# A nanobody against a bacterial carrier domain

A methionine, flexible and hydrophobic, sits on a helix of this bacterial carrier domain-containing protein, between a serine–leucine pair and a cluster of acidic residues. This surface was the target for a 112-residue nanobody. All structures and effects on binding described here came from computer models, not measurements.

Target sequence: MSELQRLRDAFRTALDLPADAPVDDLRYQDNEKWDSLAHMSLVAAIEDEFSVMIDTDDVIGMSSFGEAVRILGKYGVDVK

Starting nanobody: EVQLVESGGGLVQAGGSLRLSCVASGITSSIKGMAWYRQPPGNERDWVATIKGDRTRYADSVKGRFTVSRDNAKNTLYLQMNSLEPEDTATYYCWDLYNRIWGQGTLVTVSS

Structure prediction before any mutation:
Amino acid sequence: MSELQRLRDAFRTALDLPADAPVDDLRYQDNEKWDSLAHMSLVAAIEDEFSVMIDTDDVIGMSSFGEAVRILGKYGVDVK
Amino acid sequence: EVQLVESGGGLVQAGGSLRLSCVASGITSSIKGMAWYRQPPGNERDWVATIKGDRTRYADSVKGRFTVSRDNAKNTLYLQMNSLEPEDTATYYCWDLYNRIWGQGTLVTVSS
Repeated sequence: MSELQRLRDAFRTALDLPADAPVDDLRYQDNEKWDSLAHMSLVAAIEDEFSVMIDTDDVIGMSSFGEAVRILGKYGVDVK
Repeated sequence: EVQLVESGGGLVQAGGSLRLSCVASGITSSIKGMAWYRQPPGNERDWVATIKGDRTRYADSVKGRFTVSRDNAKNTLYLQMNSLEPEDTATYYCWDLYNRIWGQGTLVTVSS
């Protein structure tokens, strides 16, 4: 399973979305399921999936799926 | 099923301290992740602090004043709040990061 698919699955699980939900264009608070509570659960799921520990500023700045990809790159995870 | 019950809220003067508790039931592991949130009157819920494994994170507004901790033997999450300010007035909730549940909240009122 690709890193990209692993990230998509983390989003689906943490945001309580269907297994086939499109997630690549999701943005914080544009989808009702991605609120402040779900956000911290999402970060925890991403950290567990990729074995990273994301700093607070990056947690706060992870405002979209695309930002999640960029931030993971900072931590040595090349999402493709 | 997991249930969370917050307690320890009350009225306190500015500069004072309170310790909030969040008792979790139905949880068999103490290493899962938990967070504190607060909802000021008439406002949206704001993230306050997270504890996950050995790591803690704090919102800038509470950093240095609030400390989150856990007692694994009691399945209890704590929020130690020092140097309280009127802006800290809110209903405080704990949130289970993995089960995605929260409790009914406990009200903290900080008077000037």

Residues are numbered sequentially along each chain, not by an antibody scheme. Every substitution was made in the nanobody, on the best design so far, called the reference.

## 1. L97V + Y98K

In CDR3, L97 lay against target M40, S41 and A44, with its backbone hydrogen-bonded to S41, while Y98 touched A44 and hydrogen-bonded to D48. Replacing both was predicted to impair binding severely. No reliable pose emerged, and neither substitution could be blamed individually.

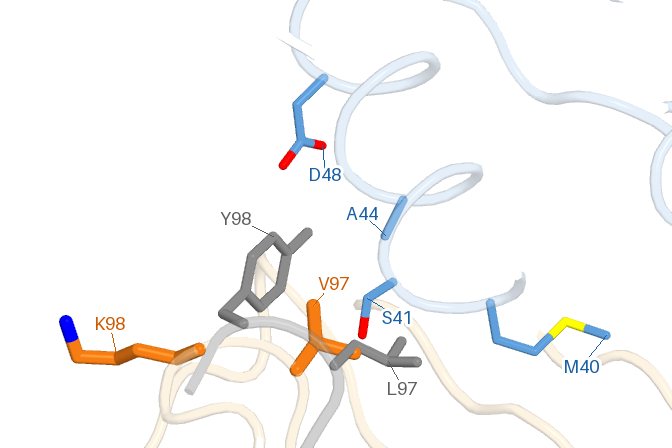
L97V + Y98K near target M40, S41, A44 and D48, with old side chains gray, new ones orange and target residues blue. Each close-up shows one of several predicted models, with close polar atoms joined by dashes; the text follows the consensus of the predictions, so the two can differ.

## 2. L97I

The leucine against target M40, S41 and A44 became its isomer. This design came out far behind in the prediction, with its placement uncertain. Isoleucine branches closer to the backbone, which may have fitted these particular surroundings poorly.

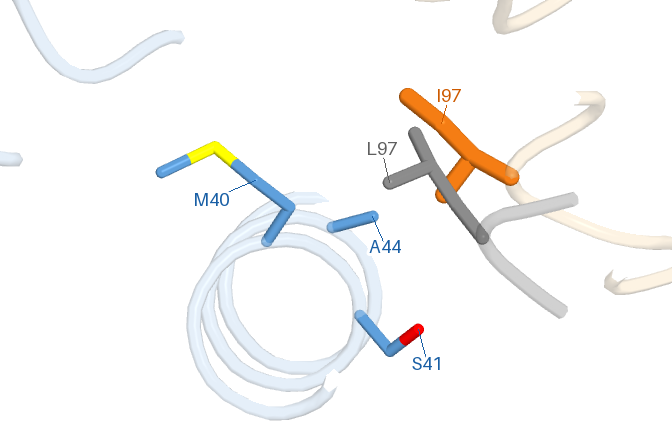
L97I beside target M40, S41 and A44.

## 3. R55F + L97W

R55, in CDR2, touched target M53, hydrogen-bonded to its backbone and formed a salt bridge with D55; L97 rested on the M40 helix. Two aromatic replacements were predicted to impair binding greatly. The model found no dependable arrangement, leaving lost charge and added bulk as possible causes.

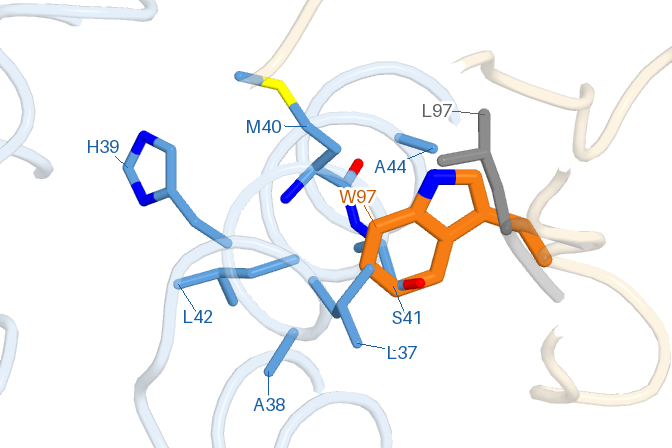
L97W among target L37, M40, S41 and A44.

## 4. R55H + R100K

R55 bridged to target D55 and contacted M53, while R100, in CDR3, touched A14 and S41 and hydrogen-bonded to the T13 backbone. The pair was predicted to improve binding and became the reference.

H55 kept only the packing against M53. K100 bonded to the backbones of target T13 and A14 and gained a salt bridge with D16. Lysine's compact charged tip may suit this helix end, although neither substitution was tested alone.

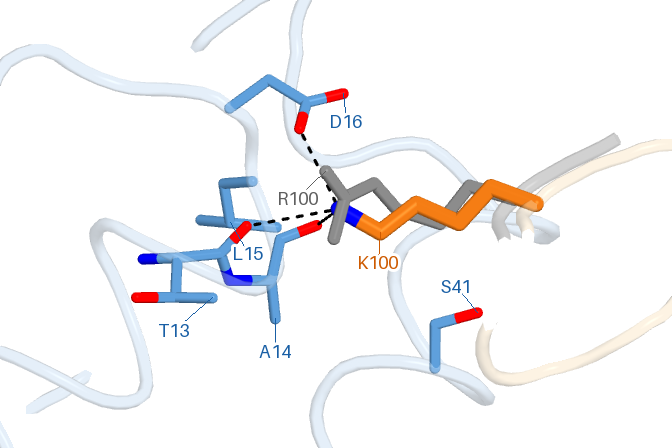
R100K with target T13, A14, D16 and S41.

## 5. K52Y + W95H

K52, in CDR2, crossed target A44 to form salt bridges with E47 and D48. W95, in CDR3, covered target L37 and hydrogen-bonded to its backbone and to S41. The prediction put this design far behind. It yielded no trustworthy pose; removing the charge opposite two carboxylates was one plausible cause.

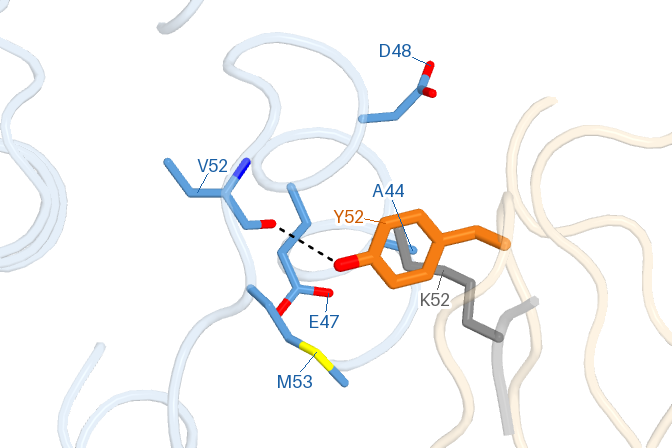
K52Y facing target A44, E47 and D48.

## 6. Y58N + W95V

Y58, in CDR2, only grazed target T56, whereas W95 engaged L37 and S41. The design came out ahead in the prediction, and both substitutions were kept.

N58 remained peripheral, and V95 touched L37 without tryptophan's hydrogen bonds. Framework Y37 gained a hydrogen bond to target S36 but left L37, and binder L97 left A44. A smaller residue at 95 may have let the interface resettle, but the two effects were not separated.

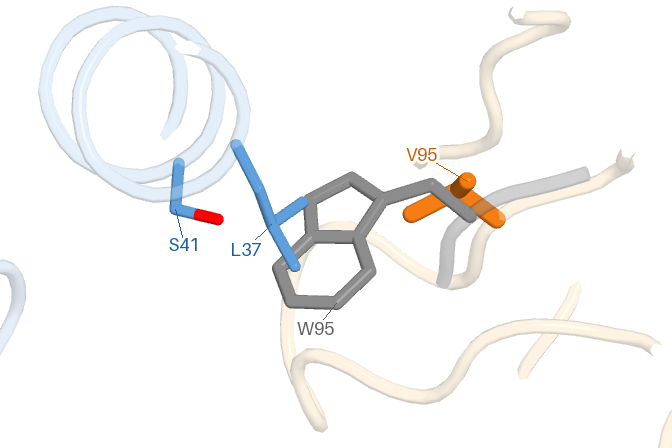
W95V beside target L37 and S41.

## 7. L97G + Y98F

L97 now rested on target M40, keeping its backbone bond to S41, and Y98 still bonded to D48. A large predicted impairment followed their replacement. No credible pose was obtained. The design had given up both a hydrophobic side chain and a hydroxyl, and either loss could have mattered.

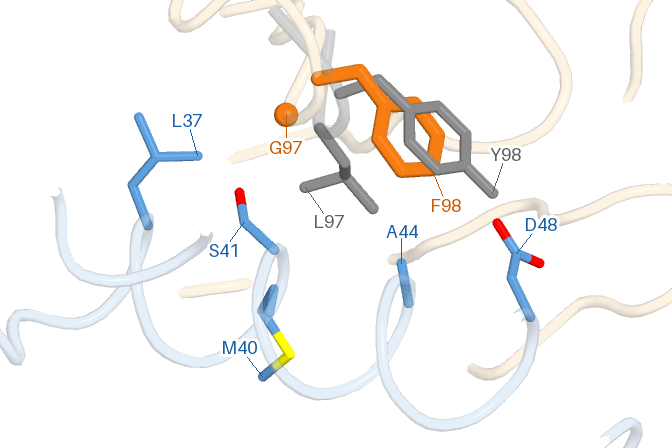
L97G + Y98F near target M40, S41, A44 and D48.

## 8. K52T

The lysine bridging target E47 and D48 became threonine. This was predicted to impair binding sharply. T52 still touched A44, but both salt bridges vanished, as did the contacts of binder W47 with target T56 and binder V95 with target L37. A short, neutral side chain apparently could not anchor the acidic pair.

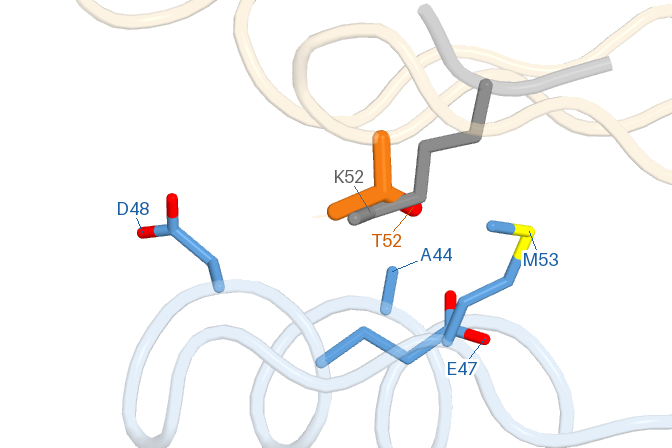
K52T opposite target A44, E47 and D48.

## 9. R57N

R57, in CDR2, formed a salt bridge with target E47, touched V59 and hydrogen-bonded to the I54 backbone. Asparagine was predicted to improve binding and entered the reference.

N57 kept the I54 bond and both touched and hydrogen-bonded to target T56. Binder H55 also gained a bond to the I54 backbone, while K100 lost its bond to target T13. Short-range hydrogen bonding seemed to suit this stretch better than a second charge at E47.

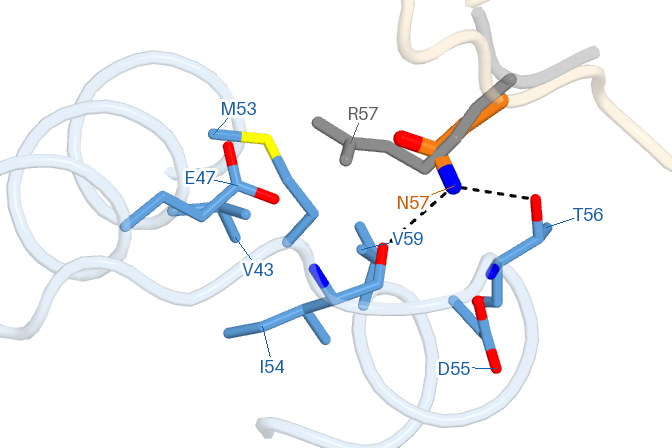
R57N with target E47, I54, T56 and V59.

## 10. N58D + L97E

N58 lay at the fringe of target T56, and L97 against M40. With both made acidic, the design fell far behind in the prediction. Its pose was unresolved. Negative charge probably suited neither the methionine nor the acidic surface nearby.

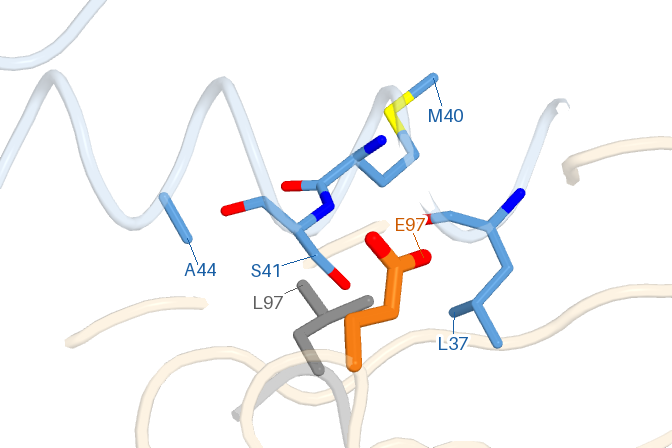
L97E near target L37, M40, S41 and A44.

## 11. N58S + Y98V

N58 scarcely met target T56, while Y98 touched A44 and D48 and hydrogen-bonded to the latter. The substitutions were predicted to impair binding heavily. S58 made no lasting contact, and V98 kept the packing without the hydrogen bond. Binder W47 and V95 also lost contact with target T56 and L37, respectively. The missing hydroxyl was a likely, though unisolated, contributor.

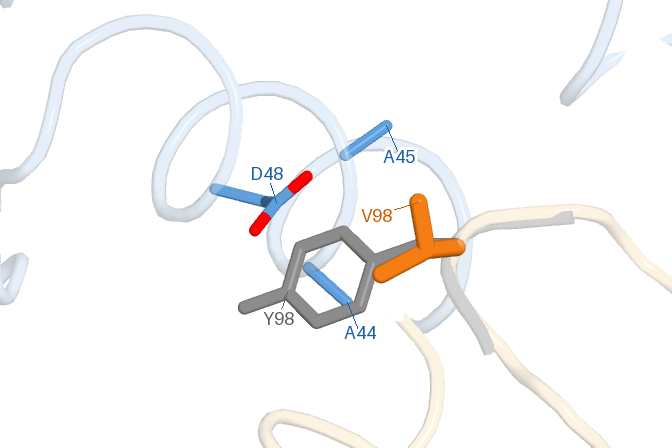
Y98V beside target A44, A45 and D48.

## 12. L97F

Phenylalanine replaced the leucine on target M40. The prediction placed it far behind the reference, without a convincing pose. Hydrophobicity alone seemed insufficient, perhaps because a rigid ring needed more room.

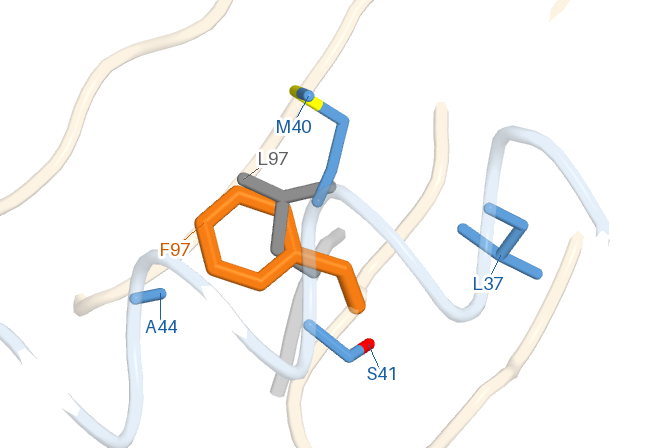
L97F among target L37, M40, S41 and A44.

## 13. L97G

Here the side chain touching target M40 was simply removed. That too was predicted to impair binding severely, and no placement could be trusted. Glycine could in principle keep the backbone bond to S41, so lost packing or a looser loop was the likelier cause.

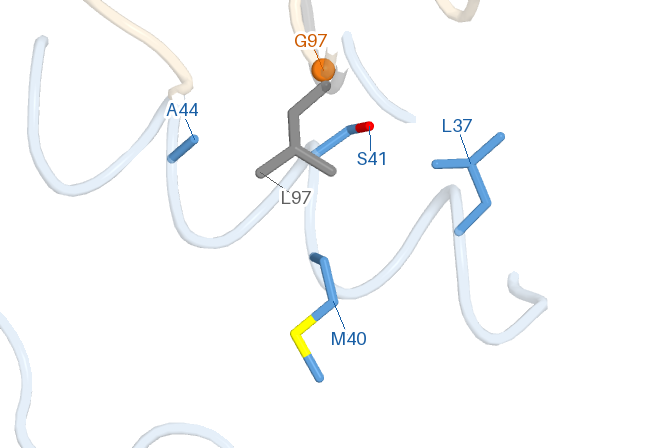
L97G near target L37, M40, S41 and A44.

## 14. N57H

N57 hydrogen-bonded to target T56 and the I54 backbone. Histidine came out far behind in the prediction. H57 kept both bonds and added contacts with target D55 and V59, while binder W47 lost T56. These contacts did not readily explain so large a setback.

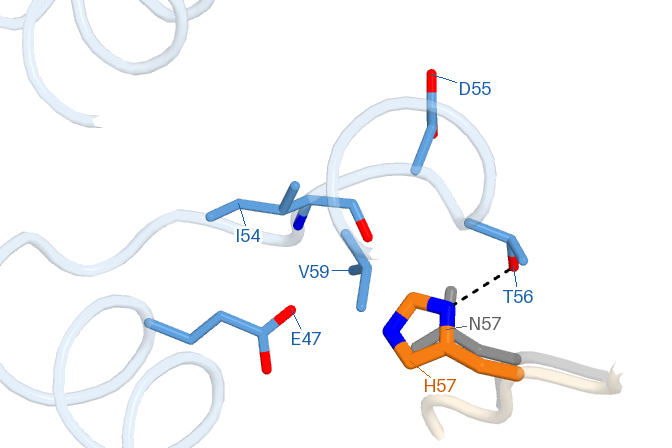
N57H with target I54, D55, T56 and V59.

## 15. K52R + L97H

K52 paired with target E47 and D48, and L97 covered M40. Changing both was predicted to impair binding greatly. With no reliable pose, and with position 97 already so sensitive, the result said little about arginine at 52.

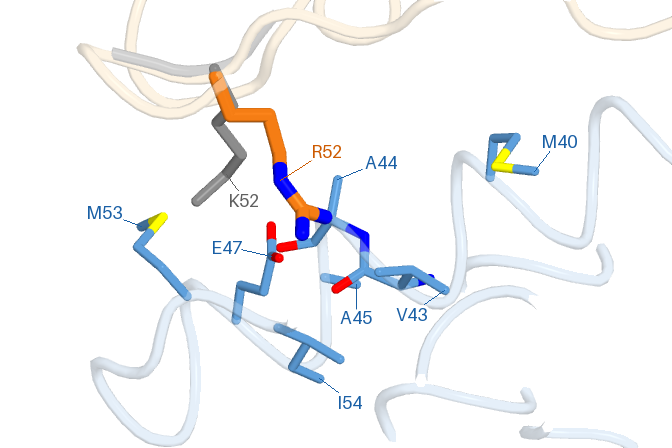
K52R near target M40, A44 and E47.

## 16. K52S

Serine replaced the lysine that reached target E47 and D48. The design landed far behind in the prediction. S52 touched only A44, and binder Y98 lost its hold on D48. New hydrogen bonds, including one from binder H55 to target E47, apparently could not replace the salt bridges.

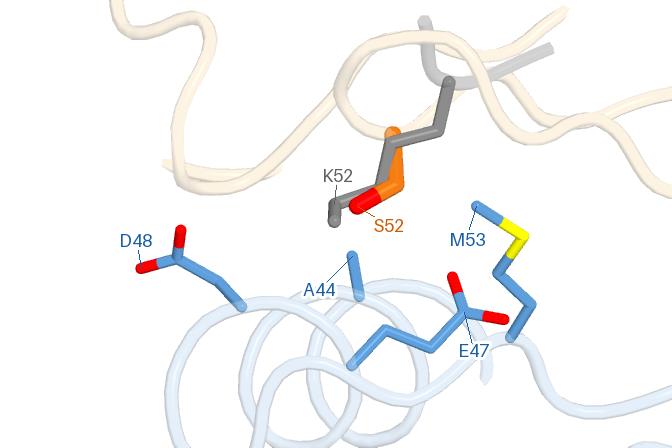
K52S opposite target A44, E47 and D48.

## 17. K52G + Y98M

Both K52 and Y98 touched target A44 and bonded to D48, with K52 also bridging to E47. Their replacement was predicted to impair binding, though less drastically. G52 made no stable contact, M98 lay on target A44 and A45, and binder L97 regained A44. This packing may have offset part of the lost polar network.

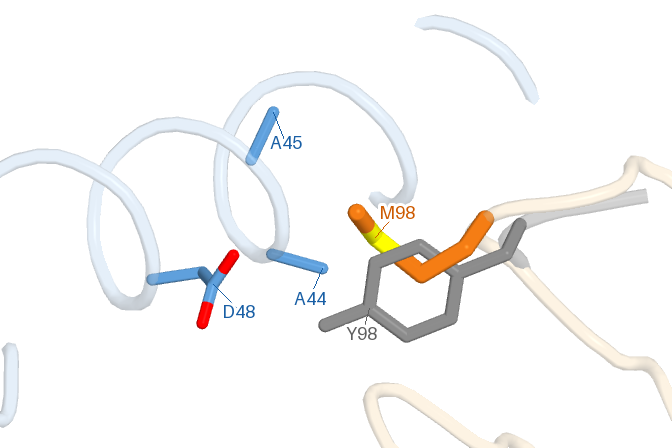
Y98M beside target A44, A45 and D48.

## 18. L97I

Isoleucine again replaced the leucine on target M40, now in a different background. Predicted binding was essentially unchanged, and the reference stayed. I97 kept the backbone bond to S41 but leaned on target L37 instead. The intervening substitutions, perhaps the smaller V95, may have made room that design 2 lacked.

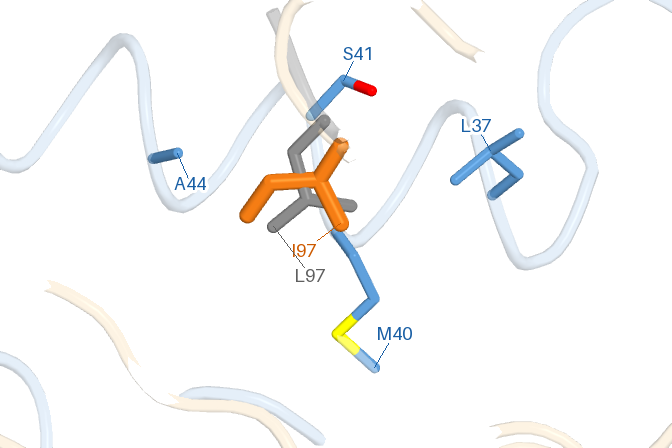
L97I among target L37, M40, S41 and A44.

## What the target asks of a binder

The best design was design 9, carrying R55H + R57N + Y58N + W95V + R100K. It came out far ahead of the start in the prediction, with a confidently modelled interface.

Final nanobody: EVQLVESGGGLVQAGGSLRLSCVASGITSSIKGMAWYRQPPGNERDWVATIKGDHTNNADSVKGRFTVSRDNAKNTLYLQMNSLEPEDTATYYCVDLYNKIWGQGTLVTVSS

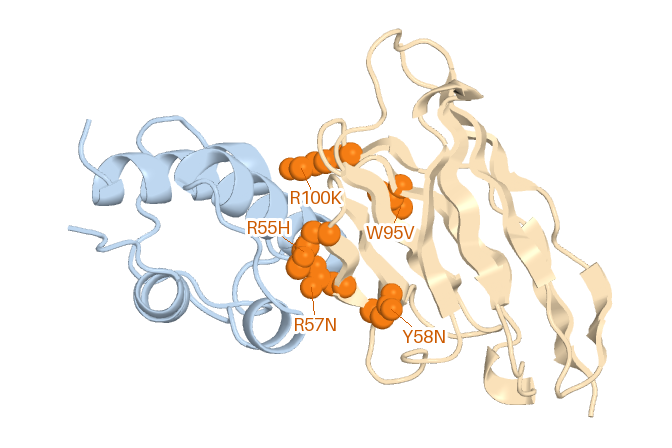
The final complex, with the target pale blue, the nanobody pale orange and the substituted side chains as orange spheres.

The predictions favored a hydrophobic center. Binder L97 and W47 covered target M40, binder V95 and W102 met L37, and binder Y37 bonded to S36. Position 97 suited leucine, with isoleucine tolerated only in the final background; glycine and phenylalanine each failed there on their own.

Around that center, they favored well-placed polar groups: K52 for target E47 and D48, Y98 for D48, and a compact N57 for I54 and T56. Lysine at 100, opposite target D16, and histidine at 55, beside M53, were supported only as a pair, as were V95 and N58. Tyrosine 98 was never replaced alone.

The clearest things to avoid, by these predictions, were short neutral residues at 52, an aromatic ring or an empty space at 97, and histidine in place of N57.